Side-chain swaps in a minibinder against bacterio-opsin linked product

Our target is the protein known as bacterio-opsin linked product, or possibly a single domain of it. The site we are looking at combines a largely hydrophobic helical surface with neighbouring strands and loops, and it includes several arginines.

Here is the target: MSDEEPEPGDEPSAAGADPFAASDAVVVAADPESVFAFLDDPANHAAITPGLTDVRDVEPLANGGKRLSYTYRMAGIGIDGEIVQTVHEPPERHAFELRGRLTGTIDLRLDPVDGGTKLTYAATYDLPENALTRVGAPVIRRFNERQLRAALENVAAEFGAGE

And here is our starting design, a 69-residue minibinder: SPEEVRRNPSYRRYKRLFDEEVRKLERRLAEAEADGDEEAASRARYKIKVIRFILINMYQYIKEELESQ

This is the structural model for those sequences.
């Protein structure tokens, strides 16, 4: 049995931390190809994601997606990381791995619907299982849900009727 | 108010637990820096950031809850 909860200061186990997942959806007034192309540009993706800054070192991948480095900032706290697009299936799906200290996945699904595109955005963040992450779980979940809703609303605003 | 949040029983419990873990991680960070072990230092810095991030959000959510009452 090689899986054990890591000590502070040790590399965290790959075991998932269920409380750090959120999923939400919005209908965007544009066709799936347009919404996909918008989000496929890392600068656009950063622009709609509150706290995501400093996108750099963008490199193309064989699947048509990209790998890149970023800084995520919240309340004066900056976390550096790397994103690798693991699924790139225009116009219906992006998926990303977060690599580095913060690990996790982001999965974007685009479904045609009446009125445009239903964009479903799912984000999961891997943190080590321990008593502290359990105590903090409702707070992290609420934060993730709020950030996800804000990102979805920002995408819709890029394509929506005038405000 | 800030004082109301800081006196909140849930916030006080979380803060004690999180401060204890931060002190432990700060000792590990100091050891890693003294040893020149940048990988261990980087891990400790990240864990401290995560804990502080959680506590800041706990403060804000309790503040919002008190203000909505």
């Amino acid at each position: 049995m090689s899986d054990e909860e890591p000590e502070p200061g040790d590399e965290p186990s790959a075991a998932g931390a269920d409380p750090f997942a959120a999923s939400d959806a919005v209908v965007v007034a544009a066709d799936p190809e347009s919404v996909f192309a918008f989000l496929d540009d890392p600068a656009n993706h950063a622009a709609i994601t509150p706290g995501l800054t400093d996108v750099r070192d963008v490199e193309p991948l064989a699947n048509g997606g990209k790998r890149l480095s970023y800084t995520y900032r919240m309340a004066g706290i900056g976390i550096d990381g790397e994103i690798v697009q693991t699924v790139h299936e225009p116009p219906e799906r992006h998926a990303f791995e977060l690599r580095g200290r913060l690990t996790g996945t982001i999965d974007l699904r685009l479904d045609p619907v009446d009125g445009g595109t239903k964009l479903t955005y799912a984000a999961t963040y891997d943190l080590p299982e321990n008593a502290l992450t359990r105590v903090g779980a409702p707070v992290i979940r609420r934060f993730n849900e709020r950030q996800l809703r804000a990102a979805l609303e920002n995408v819709a605003a890029e394509f929506g009727a005038g405000e | 108010s800030p004082e109301e949040v800081r006196r909140n029983p849930s916030y006080r419990r979380y803060k004690r637990l999180f401060d204890e873990e931060v002190r432990k991680l700060e000792r590990r960070l100091a050891e890693a820096e003294a040893d020149g072990d940048e990988e261990a230092a980087s891990r400790a810095r990240y864990k401290i950031k995560v804990i502080r991030f959680i506590l800041i959000n706990m403060y804000q959510y309790i503040k919002e809850e008190l203000e909505s009452q």

The binder meets the site with its second and third helices. We compare each candidate with the running best, which at first is this starting design. All the structures and binding outcomes come from computation, and none has been measured.

We begin with F18M and E21L together, on the binder's second helix. Both original residues rest against the target's L132. If we introduce this pair, what we see is much looser predicted binding. The model cannot place the binder reliably, so we have no new contacts to read. The fit around L132 may suffer, but we cannot say which swap is responsible.

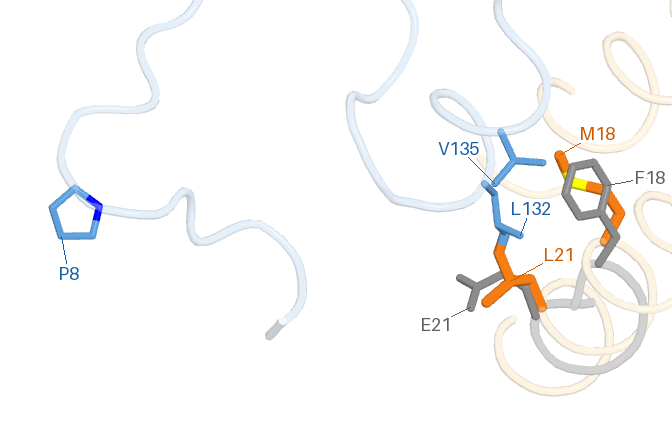
Binder swaps F18M and E21L near target P8, L132 and V135, with old side chains in gray, new ones in orange and target residues in blue. The close-ups each come from a single predicted structure, whose polar contacts are dashed; the text goes by what most predictions agree on, which may be fewer bonds.

Next is I54F, on the third helix, where the isoleucine touches target I140. Per the prediction, this swap appears to compromise binding severely, and no dependable complex emerges. Both side chains are hydrophobic, so the likely trouble is that the ring needs more room than this spot offers.

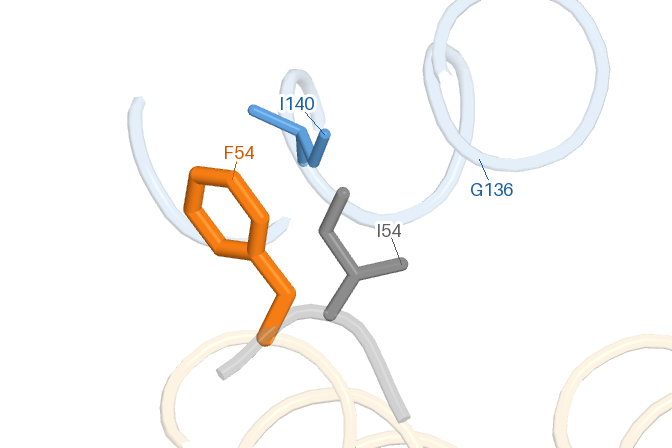
Binder swap I54F beside target G136 and I140.

Now take R43E with N57F. Binder R43 only grazes target R101, while N57 sits against target V139 and F143. The computed verdict on the pair is reduced binding, with the binder's placement uncertain. An acid near arginine and a ring near hydrophobic residues both sound reasonable. Perhaps the ring crowds its neighbours, though the two effects cannot be separated.

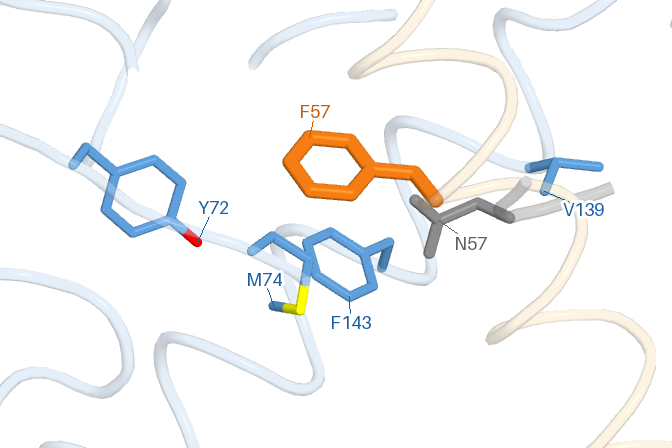
Binder swap N57F among target Y72, M74, V139 and F143.

Y46E replaces a third-helix tyrosine that lies against target I79, R101 and L102. If we make this swap, we can expect far looser binding. No trustworthy arrangement comes out of the model. Glutamate could in principle pair with R101, but that probably cannot make up for losing a broad ring over nonpolar side chains.

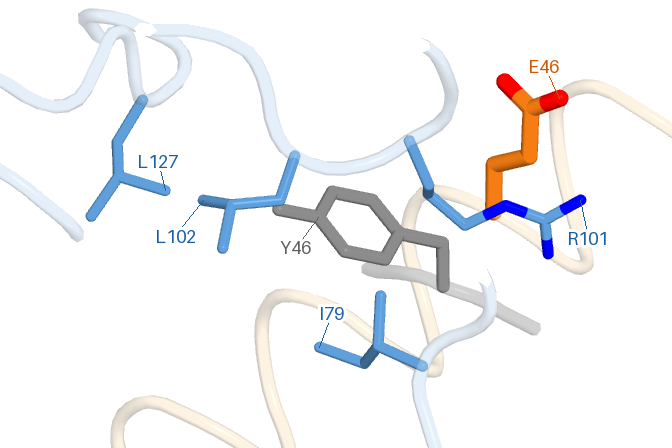
Binder swap Y46E with target I79, R101, L102 and L127.

Earlier in that helix, E39W replaces a glutamate that forms a salt bridge with target R101. According to the model, it appears to weaken binding greatly. The new contacts are unresolved, but tryptophan has no negative charge to offer, so the lost pairing is a plausible cause.

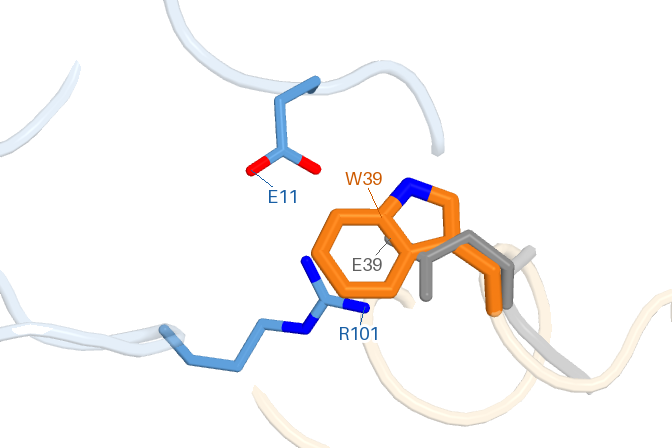
Binder swap E39W, overlaid on the earlier design's pose, with target E11 and R101.

With F53N we turn to a binder ring that nestles against target M74 and F143. The predicted verdict is sharply reduced binding, without a settled position for the binder. Asparagine is smaller and polar, and presumably leaves this greasy patch poorly covered.

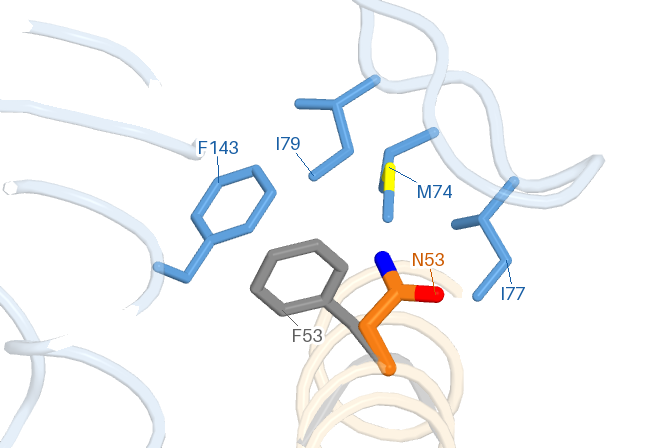
Binder swap F53N, overlaid on the earlier design's pose, with target M74, I77, I79 and F143.

Our next candidate combines Y14M and E64Y. Binder Y14 leans on target V135, and E64 forms salt bridges with target R142 and R146. If we introduce both, the model shows much looser binding and an uncertain complex. Giving up the aromatic ring, the charge pairing or both could account for it.

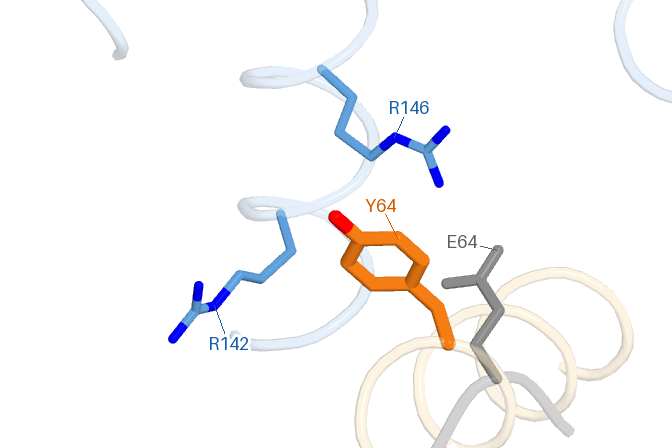
Binder swap E64Y next to target R142 and R146.

L25D changes a second-helix leucine that has no consistent contact with the target. Per the calculation, it appears to compromise binding, and the docking becomes unreliable. Interface contacts do not explain this. Aspartate is a poor helix former, so the cost may lie in the binder's own fold.

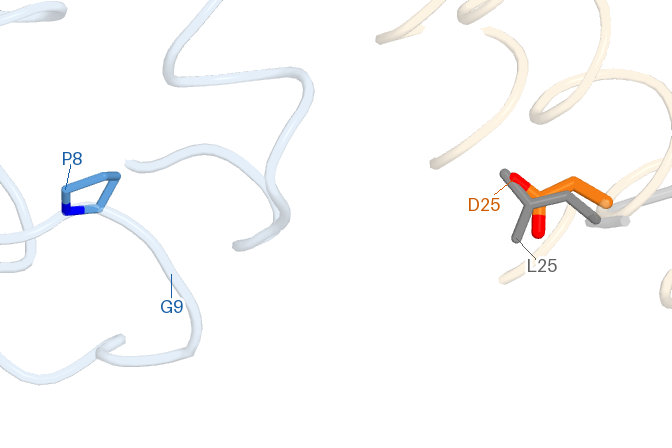
Binder swap L25D with target P8 and G9.

Now consider Y14D with I56M. Binder Y14, as we saw, touches target V135, and I56 lies against target A75 and I77. The modelled verdict is greatly reduced binding, with no contacts we can trust. A charge beside valine may be unwelcome, or flexible methionine may fit less snugly than isoleucine.

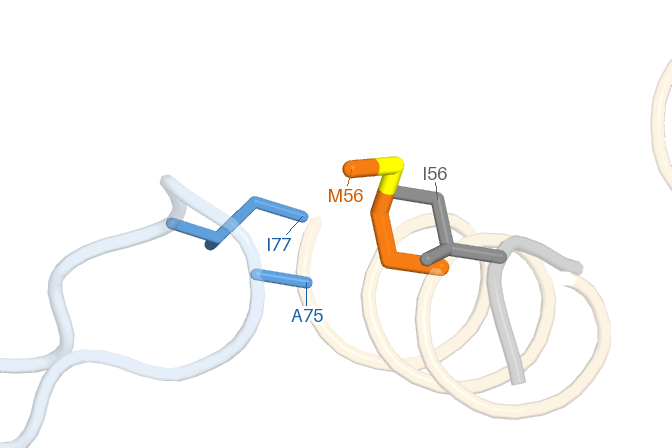
Binder swap I56M beside target A75 and I77.

E39Y takes us back to the glutamate that pairs with target R101. If we put tyrosine here, predicted binding is far looser and the geometry is left in doubt. Tyrosine and tryptophan fare alike, which suggests that this position needs its charge, has little tolerance for a large ring, or both.

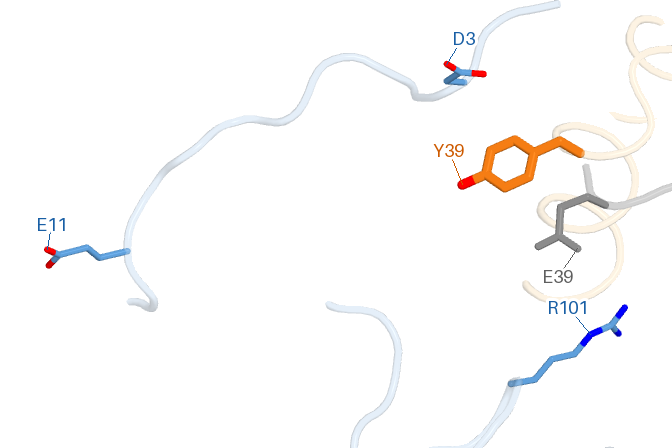
Binder swap E39Y with target D3, E11 and R101.

I56E is a single swap of the isoleucine that meets target A75 and I77. Per the prediction, it appears to weaken binding. The model offers no firm placement, but a flexible, charged side chain is probably a poor substitute for a compact one on this nonpolar surface.

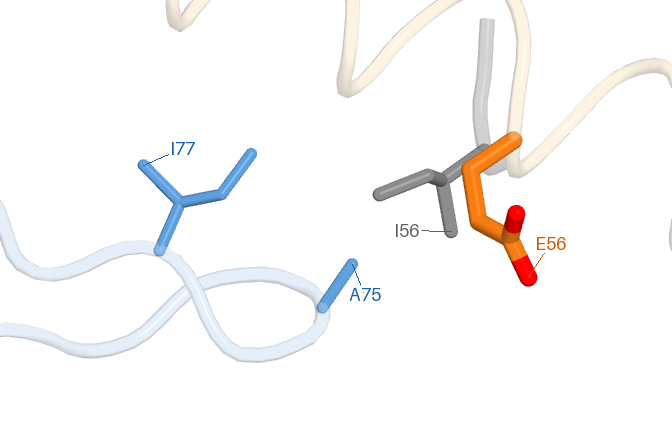
Binder swap I56E near target A75 and I77.

I56L replaces that same isoleucine, against target A75 and I77, with its isomer. The computed verdict is heavily reduced binding, again without a reliable complex. Notice that leucine does worse than glutamate, so hydrophobicity alone cannot be the explanation. Isoleucine's shape, branched right next to the backbone, may be what matters.

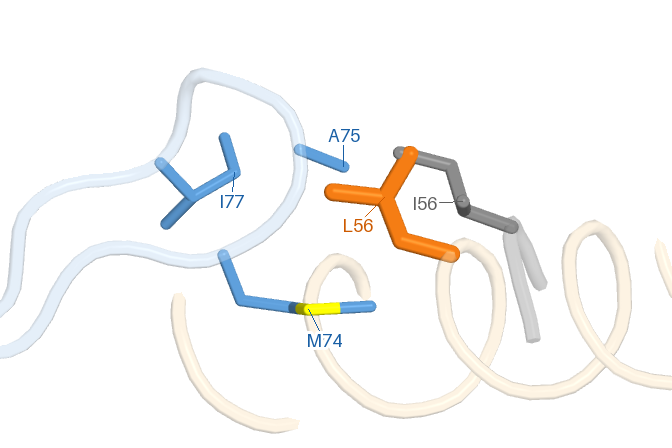
Binder swap I56L with target M74, A75 and I77.

Toward the end of the third helix, Y61F changes a tyrosine that rests on target R142. If we introduce it, what we see is tighter predicted binding. The phenylalanine keeps R142 and also reaches target V139, F143 and R146, while binder I54 picks up V139. Without its hydroxyl, the ring can probably settle further into the hydrophobic face of the target helix. This candidate replaces the starting design as the running best.

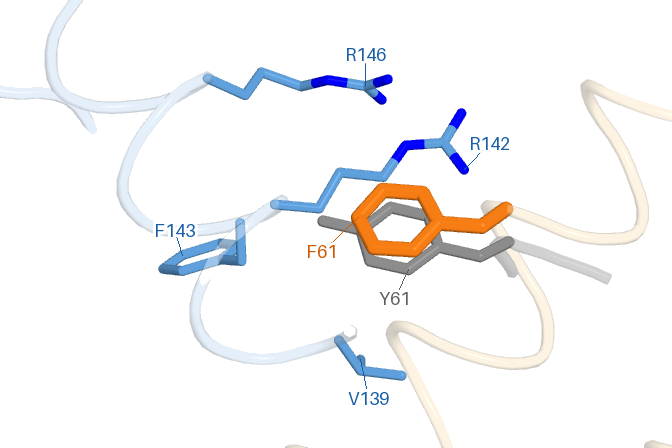
Binder swap Y61F among target V139, R142, F143 and R146.

On that background we try Y46F and M58A. Binder Y46 touches target I79, R101 and L102, and M58 touches target V139. Per the model, the pair appears to boost binding. F46 keeps the tyrosine's partners and adds target P128, and A58 still meets V139. Binder Y14 now reaches V139 too, and hydrogen-bonds to the backbone of target V135. The less polar ring may suit the loops, and alanine may make room for Y14, but neither swap can take the credit alone. Both are carried forward.

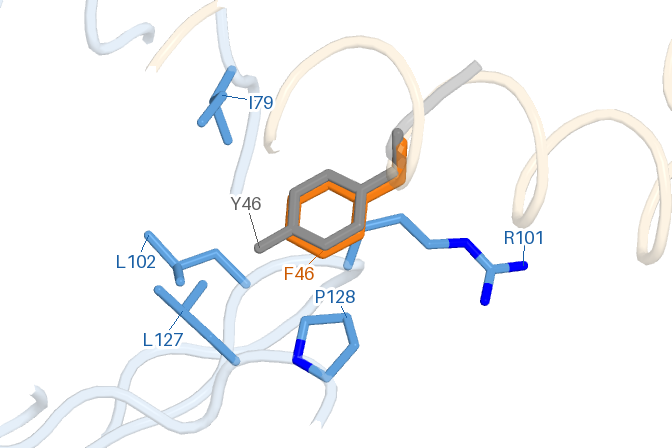
Binder swap Y46F with target I79, R101, L102, L127 and P128.

R43H changes the binder arginine that just brushes target R101. The predicted verdict is essentially unchanged binding. Histidine settles against R101 and binder I54 gains target T133, but Y14 loses its hydrogen bond to the target backbone. The gains and the loss may roughly cancel, and the running best keeps R43.

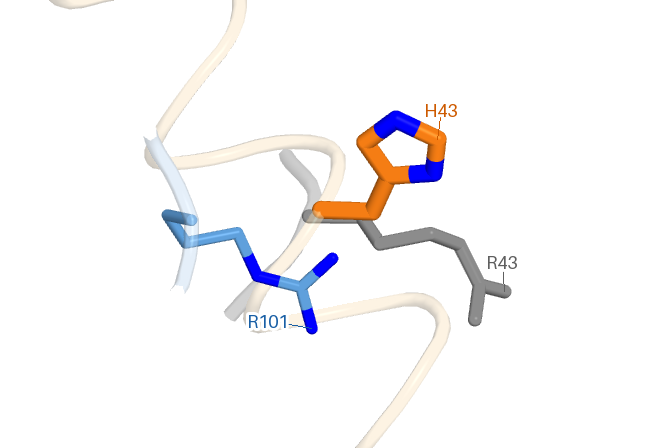
Binder swap R43H beside target R101.

I51A shortens a third-helix isoleucine that makes only glancing contact with target L132. If we introduce it, we can expect tighter binding. Alanine hardly touches L132 either, and the changes turn up elsewhere. Binder R13 and L17 now meet target V135, and E21 trades its contact with L132 for a hydrogen bond to target N130. Meanwhile binder Y14 loses its hydrogen bond to the V135 backbone, and I54 leaves V139. The smaller side chain may let the second helix reseat itself against the target. We keep this swap.

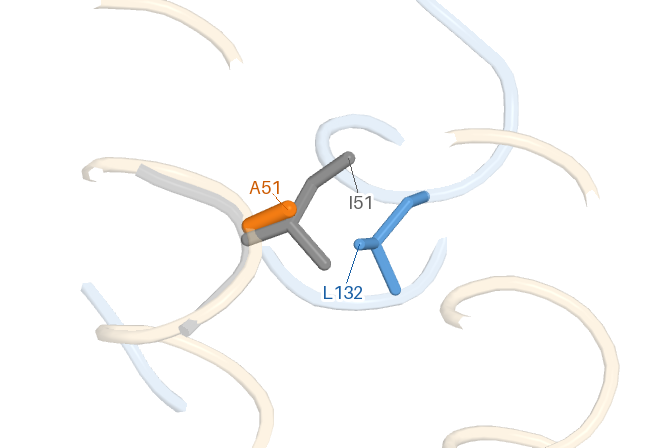
Binder swap I51A near target L132.

That candidate is our overall best. It carries Y46F, I51A, M58A and Y61F, has a confidently modelled interface, and is predicted to bind far better than the start.

Here is its sequence: SPEEVRRNPSYRRYKRLFDEEVRKLERRLAEAEADGDEEAASRARFKIKVARFILINAYQFIKEELESQ

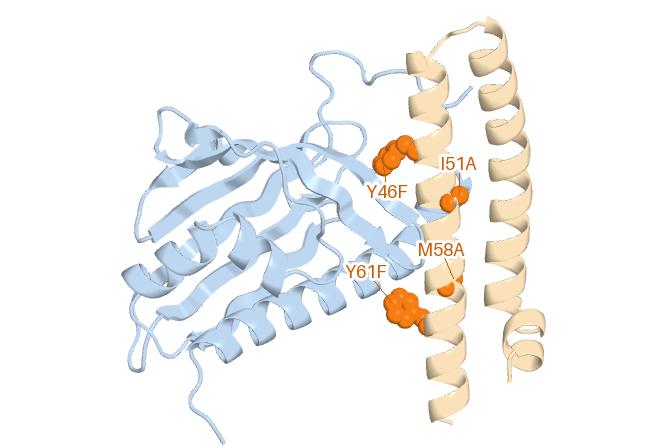
The whole final complex, with the target in pale blue, the binder in pale orange and the side chains that differ from the start as orange spheres.

So what does this target want from a binder? The predictions favor a closely fitted hydrophobic face along the third helix. Binder F46 lies on target R101, L102 and P128, F53 covers M74 and F143, and F61 sits among V139, R142, F143 and R146. Isoleucine is preferred at binder positions 54, by target I140, and 56, by A75 and I77. On the second helix, binder Y14, L17 and F18 cover target L132 and V135, though none is tested alone. Small side chains have a place too, with alanine favored at position 51 and, in company with F46, at 58.

Around that core, the predictions favor acids facing the target's arginines: binder E39 for R101 and, on less direct evidence, E64 for R142 and R146. They argue against large rings at binder positions 39 and 54, an acid at 25 or 46, a small polar residue at 53, and even as modest a change as leucine at 56.